Substitutions in a nanobody against an Acinetobacter protein

The target is the type I secretion C-terminal target domain-containing protein from Acinetobacter.

Target sequence: MEATVTDKVGNDQFNTKAGIDTVIYKVLDQADATGGNGHDTWNDFNSSVGDKVNIKALLQGQNVNQSNIDQFVSVKSDGKGNTVISIDRDGTGSKFGDKVELLTLKNTDVTLQDLIDHNQLLY

Starting nanobody, numbered sequentially rather than by an antibody scheme: EVQLVESGGGLVQPGRSLTLSCAASGSDISDRFVGWYRQAPGKQRELVAAIYGDKINYADSVKGRFTISRDNAKNSIYLQMNSLRPEDTALYYCARILNFNFPPGYWGQGTQVTVSS

This is the structural model for those sequences.
Amino acid sequence: MEATVTDKVGNDQFNTKAGIDTVIYKVLDQADATGGNGHDTWNDFNSSVGDKVNIKALLQGQNVNQSNIDQFVSVKSDGKGNTVISIDRDGTGSKFGDKVELLTLKNTDVTLQDLIDHNQLLY
Amino acid sequence: EVQLVESGGGLVQPGRSLTLSCAASGSDISDRFVGWYRQAPGKQRELVAAIYGDKINYADSVKGRFTISRDNAKNSIYLQMNSLRPEDTALYYCARILNFNFPPGYWGQGTQVTVSS
Repeated sequence: MEATVTDKVGNDQFNTKAGIDTVIYKVLDQADATGGNGHDTWNDFNSSVGDKVNIKALLQGQNVNQSNIDQFVSVKSDGKGNTVISIDRDGTGSKFGDKVELLTLKNTDVTLQDLIDHNQLLY
Repeated sequence: EVQLVESGGGLVQPGRSLTLSCAASGSDISDRFVGWYRQAPGKQRELVAAIYGDKINYADSVKGRFTISRDNAKNSIYLQMNSLRPEDTALYYCARILNFNFPPGYWGQGTQVTVSS
């Protein structure tokens, strides 16, 4: 698996080209709602070949499974042909409040279930 | 589990019309990026028509003859095929398109359309 760069502070742009790529989110700022990663854009996310978003570190300490993932993650259209992944790192806990936008997938029309079905969201 | 089930294919004479239907289950395809592809013997699958919200795209070879439509209440899309030609003969697939620039993420099993005298 060819992994794309672990995200950094700021609002980044990802262009991963062909192959199976993973964007990995680490905790860069423990107190921050996105772990210090900002709101990034993945310009060529390929839903058909198994590109992956890895948010395990952002959800560390949470017992996340398919029955409760929607307390932590929302996946919604932006109405412009893109999909926005938002995260609440403690789900129903009080530390982080509402979900915040983490990553925009350009030219992508997927649901949370689509990502799960294709093993494209790692948690 | 997402399933896409096509129906309405058959044998028709040139110049006639046919309506294909696709019913989705396991996922709501309302306003999602969905469409019709076809594969003739020995050829690659090709896009025929796609719909995303209120935007529609047709292959040049079918413009003016084919119409894609959607019924969100029935979780279904349709392809009205008029003025059919022998070169329209193909296995027609309903598809859920997950990215505008890449092949669809979900496919049906297909319904055969044969246009012959």

All structures and outcomes here are computed predictions, not measurements, and real binding may differ.

1. Problem: What consequence does F100I have for binding to the target? Solution: Predicted binding becomes stronger, and this variant becomes the incumbent, the design on which the next is built. In the binder's CDR3 loop, Phe100 rests against target Gly81 and Asn107. The smaller Ile100 keeps the packing and backbone hydrogen bond with Asn107, while binder Phe33 now covers Gly81. These contacts do not clearly explain the gain.

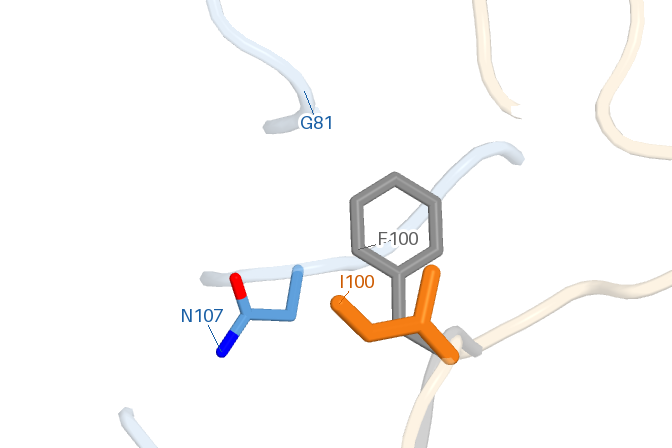
F100I beside target Gly81 and Asn107, with the old side chain gray, the new one orange and target residues blue. Only one of the repeated predictions is pictured each time, with dashes for its possible hydrogen bonds; a bond that most other predictions lack is treated as absent in the text.

2. Problem: Should I expect F33L to leave binding intact, or change it? Solution: Expect a change for the worse, so the incumbent stays. In CDR1, Leu33 holds target Asp109 as Phe33 does but no longer reaches target Gly81. Binder Tyr52 gains packing on Asp109, yet Ile100 loses its hold on target Asn107, suggesting that the ring helps seat CDR3 in this background.

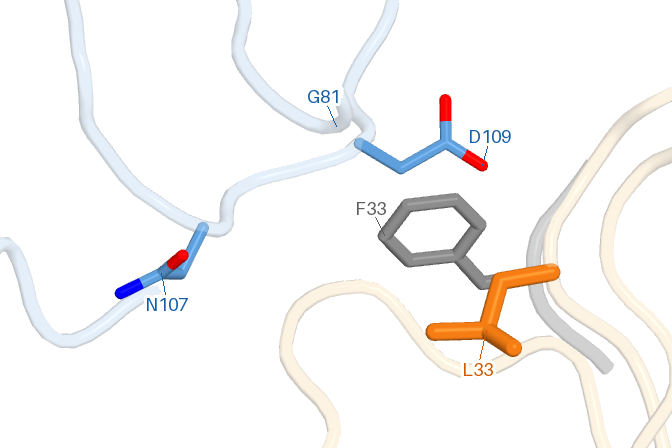
F33L with target Gly81, Asn107 and Asp109.

3. Problem: Is binding increased, decreased or unchanged by P104A? Solution: Predicted binding is about unchanged, and the substitution is not kept. Proline and alanine alike only graze target Ser48 from this CDR3 position, which may be why the ring is dispensable. Binder Asn99 loses its packing against target Asn107 at no evident cost.

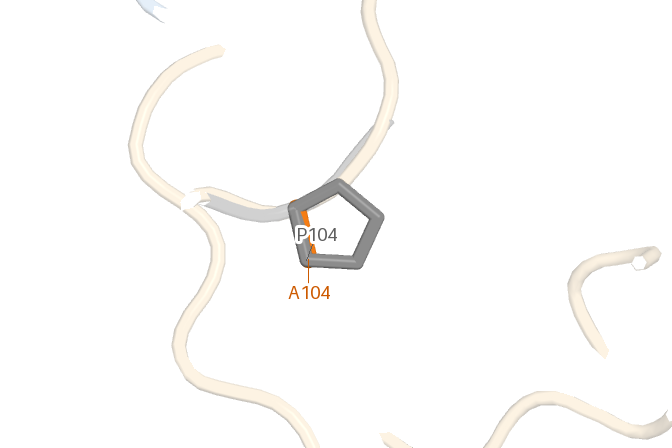
P104A, with no target residue near enough to draw.

4. Problem: What happens to binding when the binder carries R32N, F33N and I97R? Solution: Predicted binding deteriorates sharply, and the incumbent stands. In the incumbent, Arg32 forms a salt bridge with target Asp109, Phe33 lies against that residue and Ile97 brushes it. The variant cannot be placed reliably on the target. Losing a charge pair and an aromatic surface could hurt, but so could a new charge at binder position 97.

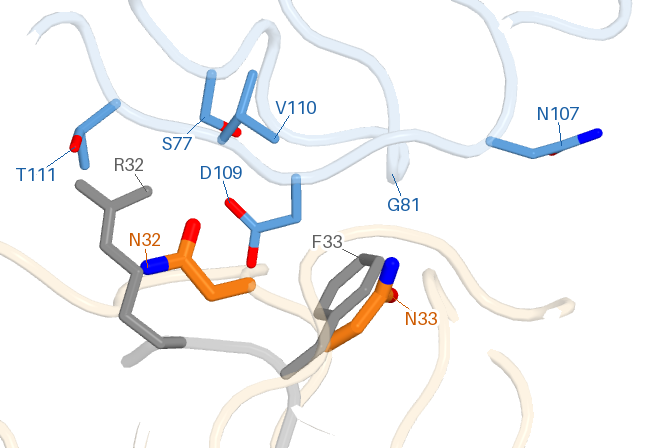
F33N and R32N with target Ser77, Gly81, Asn107, Asp109, Val110 and Thr111.

5. Problem: What consequence do L98I and Y106W have for binding? Solution: Modelled binding becomes weaker, and neither CDR3 substitution is kept. Ile98 preserves leucine's contacts with target Ser47, Asp109 and Val110. Trp106 still meets target His118 but gives up tyrosine's hydrogen bond and packing with target Asp114, and binder Ile100 lets go of target Asn107. The missing hydroxyl is a plausible cause, though it is not tested alone.

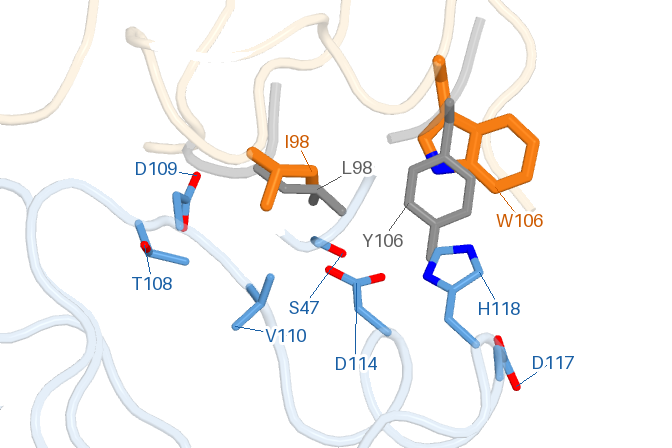
L98I and Y106W with target Ser47, Thr108, Asp109, Val110, Asp114, Asp117 and His118.

6. Problem: Should I expect F33A with F102Y to preserve binding, or change it? Solution: The predicted change is for the worse, so the incumbent remains. Ala33 keeps target Asp109 but loses Gly81, while Tyr102 in CDR3 keeps target Asn46 but loses Asp44. Binder Tyr52 picks up Gly81, apparently without compensating for wider losses, which include the salt bridge from binder Arg96 to Asp109 and the backbone bond from Ile100 to target Asn107.

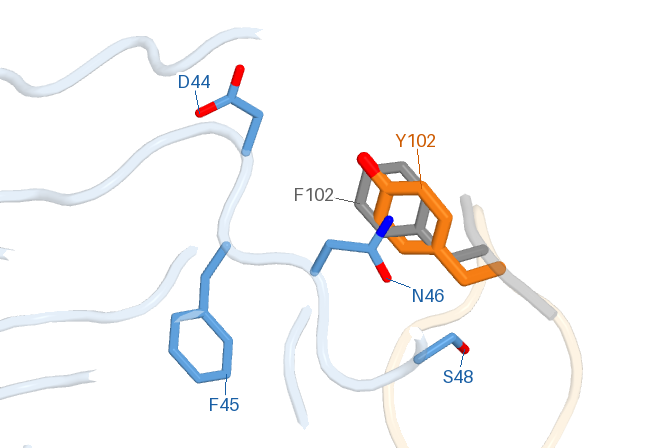
F102Y with target Asp44, Phe45, Asn46 and Ser48.

7. Problem: Does F33N count as increasing binding, decreasing it or leaving it unchanged? Solution: Computed binding is decreased, and Phe33 stays. Small, polar Asn33 retains the backbone hydrogen bond and packing with target Asp109 but misses Gly81. Again binder Arg96 loses its salt bridge to Asp109, and Ile100 its backbone bond to target Asn107. Hydrophobic bulk at binder position 33 may support these neighboring contacts.

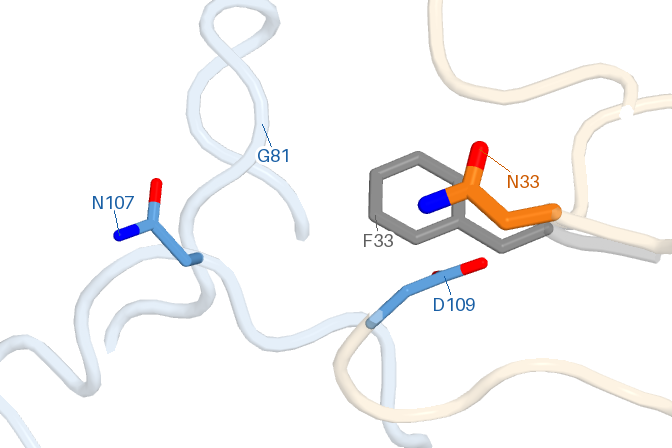
F33N with target Gly81, Asn107 and Asp109.

8. Problem: What happens to binding with R32H, R96F and F102N? Solution: It is predicted to deteriorate greatly, and the variant is dropped. The incumbent's Arg32 pairs with target Asp109, Arg96 with target Asp109 and Asp114, and Phe102 lies against target Asp44 and Asn46. No dependable bound arrangement emerges for the variant. Stripping positive charge from opposite an acidic patch is a likely contributor.

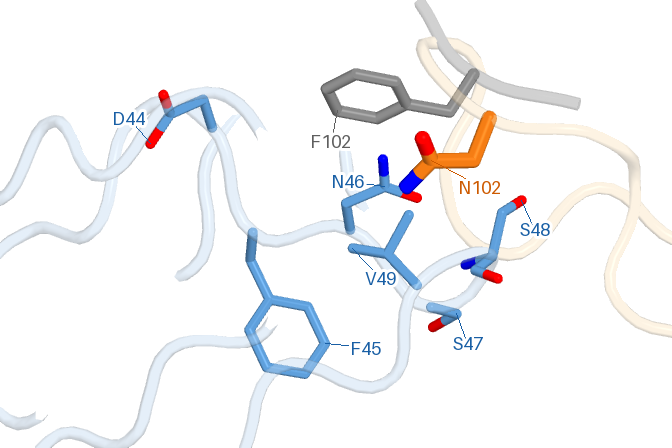
F102N, overlaid on the earlier design's pose, with target Asp44, Phe45, Asn46, Ser47, Ser48 and Val49.

9. Problem: What consequence do R32L, F33R and L98N have for binding? Solution: Predicted binding becomes much weaker, leaving the incumbent in place. All the replaced residues contact target Asp109, and Leu98 also nestles against target Ser47 and Val110. The new contacts are too uncertain to read. Arginine at binder position 33 seemingly cannot make up for losing the neighboring charge along with hydrophobic packing.

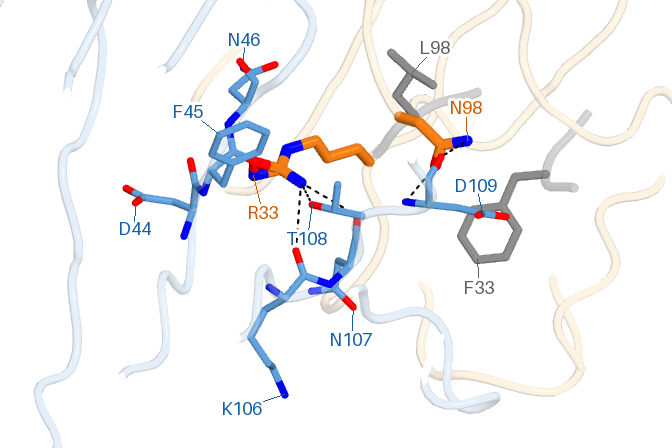
L98N and F33R with target Asp44, Phe45, Asn46, Lys106, Asn107, Thr108 and Asp109.

10. Problem: Should I expect P103N to leave binding intact, or change it? Solution: Expect it to worsen, so the incumbent keeps Pro103. Either residue at this CDR3 position makes a backbone hydrogen bond to target Ser48, and the contacts therefore do not explain the decline.

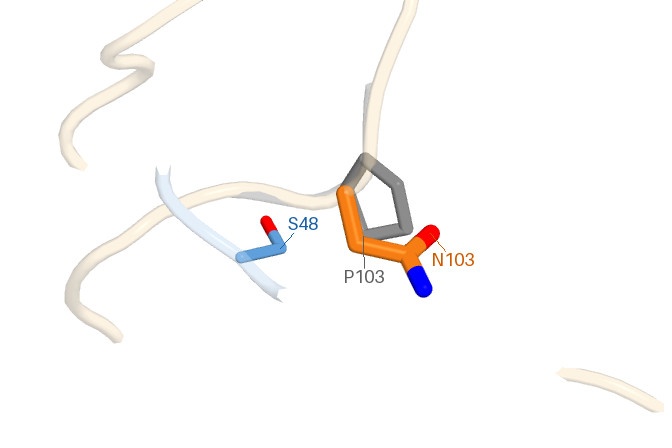
P103N with target Ser48.

11. Problem: Is binding increased, decreased or unchanged by I100F with F102Y? Solution: It is decreased in the prediction, and the incumbent holds. Phe100 regains target Gly81 while keeping Asn107, and Tyr102 again loses target Asp44 while keeping Asn46. Since I100F undoes the favorable substitution of variant 1, the decline cannot be assigned to the tyrosine.

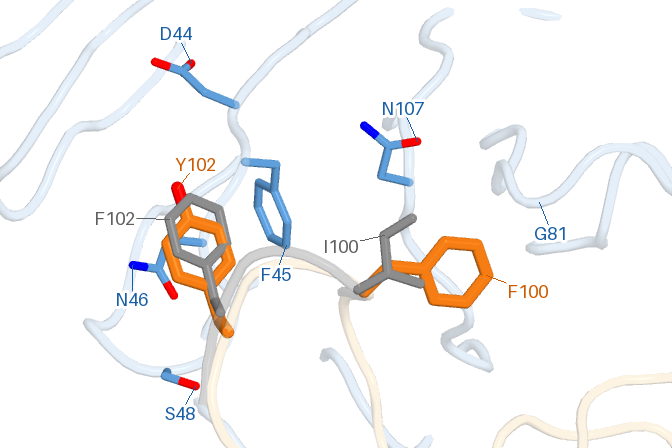
F102Y and I100F with target Asp44, Phe45, Asn46, Ser48, Gly81 and Asn107.

12. Problem: What happens to binding when the binder carries F33L, I100F and P103N? Solution: Predicted binding improves, making this the new incumbent. Leu33 keeps target Asp109 and releases Gly81, which Phe100 now covers while holding target Asn107. Asn103 touches target Ser48 without the earlier hydrogen bond, and binder Asn99 loses its bonds to the backbone of target Phe45, Lys106 and Asn107. Each substitution alone is unfavorable in the previous incumbent, so their effects depend on one another. Perhaps binder positions 33 and 100 work best with a single ring between them, although Asn103's share is unresolved.

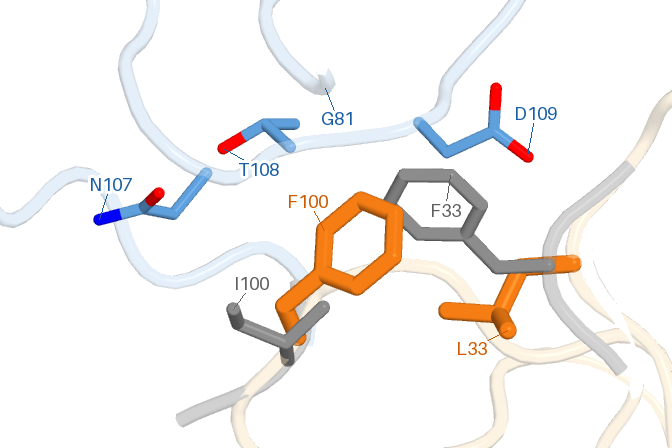
I100F and F33L with target Gly81, Asn107, Thr108 and Asp109.

13. Problem: What consequence do Y52F, F100G and N103D have for binding? Solution: Modelled binding becomes far weaker, and none is retained. In the incumbent, Tyr52 of CDR2 only skims the target, Phe100 covers target Gly81 and Asn107, and Asn103 meets target Ser48. The variant has no trustworthy placement. Glycine removes packing surface and may loosen the loop, while aspartate may be unwelcome near an acidic site.

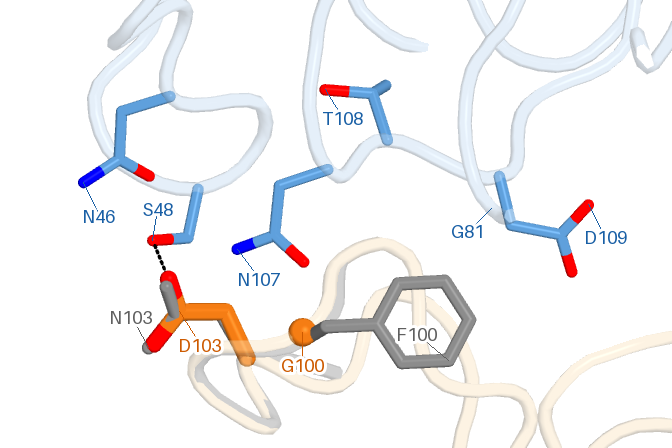
F100G and N103D with target Asn46, Ser48, Gly81, Asn107, Thr108 and Asp109.

14. Problem: Should I expect I97R to preserve binding, or change it? Solution: Expect a large change for the worse, so Ile97 stays. This CDR3 residue makes only glancing contact with target Asp109, yet arginine here is enough to leave the complex uncertain. Lost contacts hardly explain that. Isoleucine may instead support the loop's shape in a way that a long, charged side chain cannot.

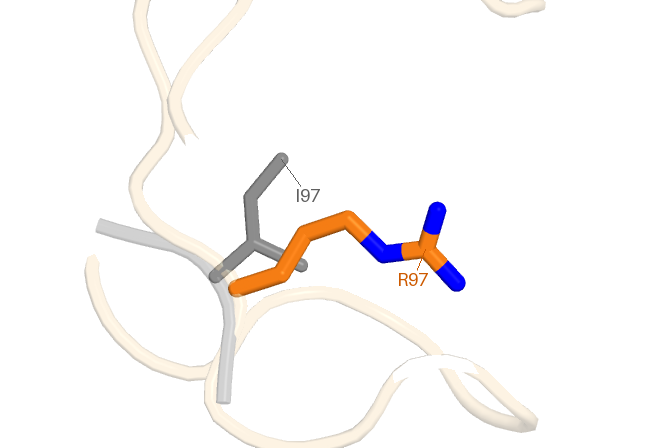
I97R, with no target residue near enough to draw.

15. Problem: Do R32N, L98R and Y106N leave binding increased, decreased or unchanged? Solution: Predicted binding is greatly decreased, and the incumbent stands. The substitutions remove Arg32's charge opposite target Asp109, Leu98's fit against target Ser47, Val110 and His118, and the tyrosine that hydrogen-bonds to Asp114 and Asp117 on the target helix. Any of these could matter, and the variant's position is too doubtful to reveal new contacts.

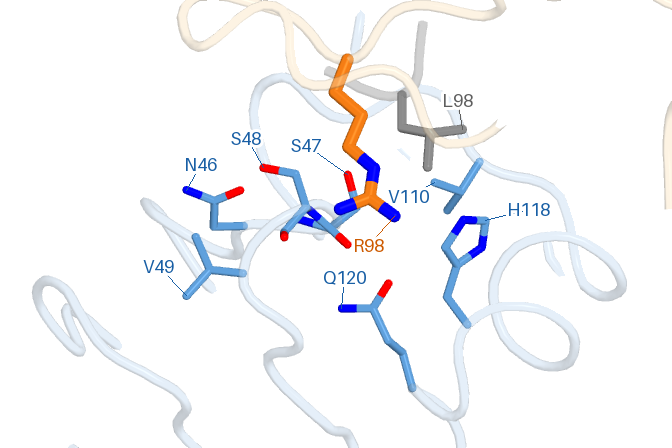
L98R, overlaid on the earlier design's pose, with target Asn46, Ser47, Ser48, Val49, Val110, His118 and Gln120.

16. Problem: What happens to binding with Y52D, L98K and F100L? Solution: Computed binding deteriorates severely, and the variant is set aside. No convincing complex results. Lys98 would put charge where leucine meets target Val110, Asp52 would bring an acid near target Asp109, and Leu100 lacks the ring that covers target Gly81. These possible causes cannot be separated.

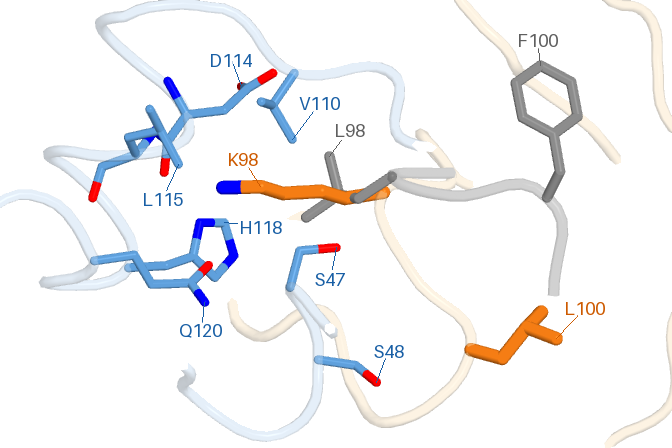
L98K and F100L, overlaid on the earlier design's pose, with target Ser47, Ser48, Val110, Asp114, Leu115, His118 and Gln120.

17. Problem: What consequence do F102Y and P104A have for binding? Solution: Predicted binding becomes stronger, and both pass into a new incumbent. In this background neither Phe102 nor Tyr102 touches the target consistently, and Ala104, like proline, merely brushes target Ser48. Direct contacts do not account for the gain. A change in CDR3 shape or flexibility is possible, but neither substitution can take the credit alone.

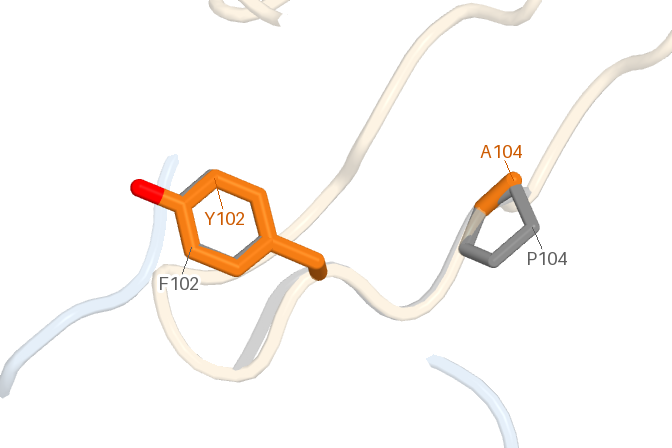
P104A and F102Y, with no target residue near enough to draw.

18. Problem: Should I expect N57I with F100R to leave binding intact, or change it? Solution: Expect it to become much worse, so neither is adopted. Binder position 57, in CDR2, has no consistent target contact before or after. Arg100 keeps the backbone bond and packing with target Asn107 but loses Gly81, and binder Leu98 loses its backbone hydrogen bond to target Ser47. Exchanging the ring for a flexible, charged chain is the likelier cause, though it is not isolated.

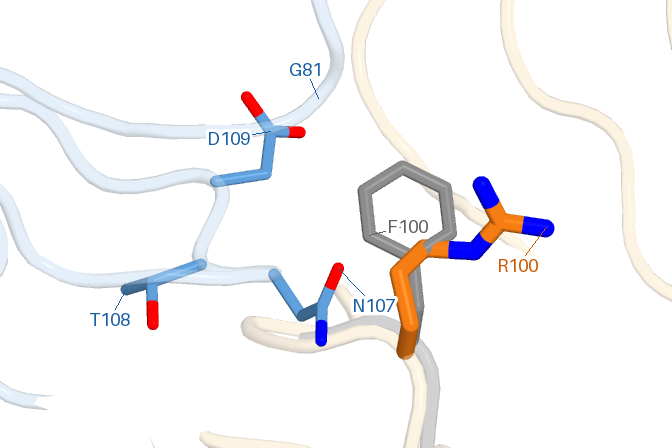
F100R with target Gly81, Asn107, Thr108 and Asp109.

The best design overall is variant 17, which differs from the start by F33L, F102Y, P103N and P104A. It is predicted to bind far better than the starting nanobody, with moderate confidence in the modelled interface.

Final sequence: EVQLVESGGGLVQPGRSLTLSCAASGSDISDRLVGWYRQAPGKQRELVAAIYGDKINYADSVKGRFTISRDNAKNSIYLQMNSLRPEDTALYYCARILNFNYNAGYWGQGTQVTVSS

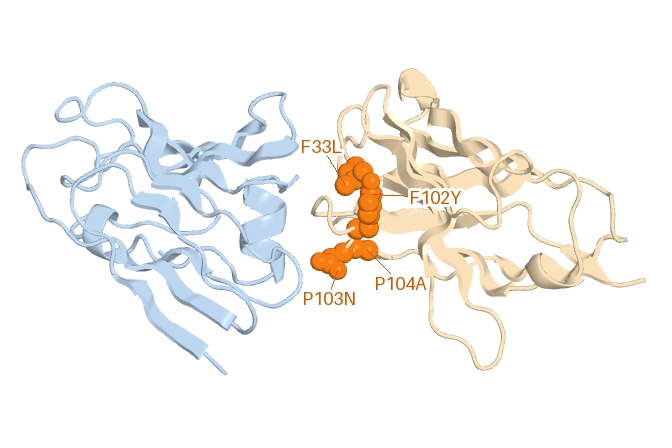
The whole final complex, with the target pale blue, the binder pale orange and side chains that differ from the start as orange spheres.

The predictions favor a binder organized around the target's loop residue Asp109 and the acidic helix nearby. Binder Arg32 and Arg96 supply positive charge to Asp109, with Arg96 also reaching target Asp114. Hydrophobic Leu98 sits against target Ser47 and Val110 and pairs its backbone with that of Asp109. Binder Tyr106 offers a ring to target His118 and hydrogen bonds to Asp114 and Asp117. These binder residues are replaced only in combinations, so their individual importance is inferred.

Binder positions 33 and 100 appear to need hydrophobic side chains chosen together, covering target Gly81 while preserving the backbone bond to target Asn107. Phe33 with Ile100 does well, and Leu33 with Phe100 does better when Asn103 accompanies them. Binder positions 102 to 104 contribute little direct contact in the final design and are best judged in combination.

The predictions disfavor small or polar residues at binder position 33, arginine at 97, and combinations that remove Arg32 or Arg96, put polar or charged residues at 98, place glycine or arginine at 100, or replace Tyr106. Although the site is acidic, every variant that introduces arginine or lysine at a new position is predicted to bind much worse.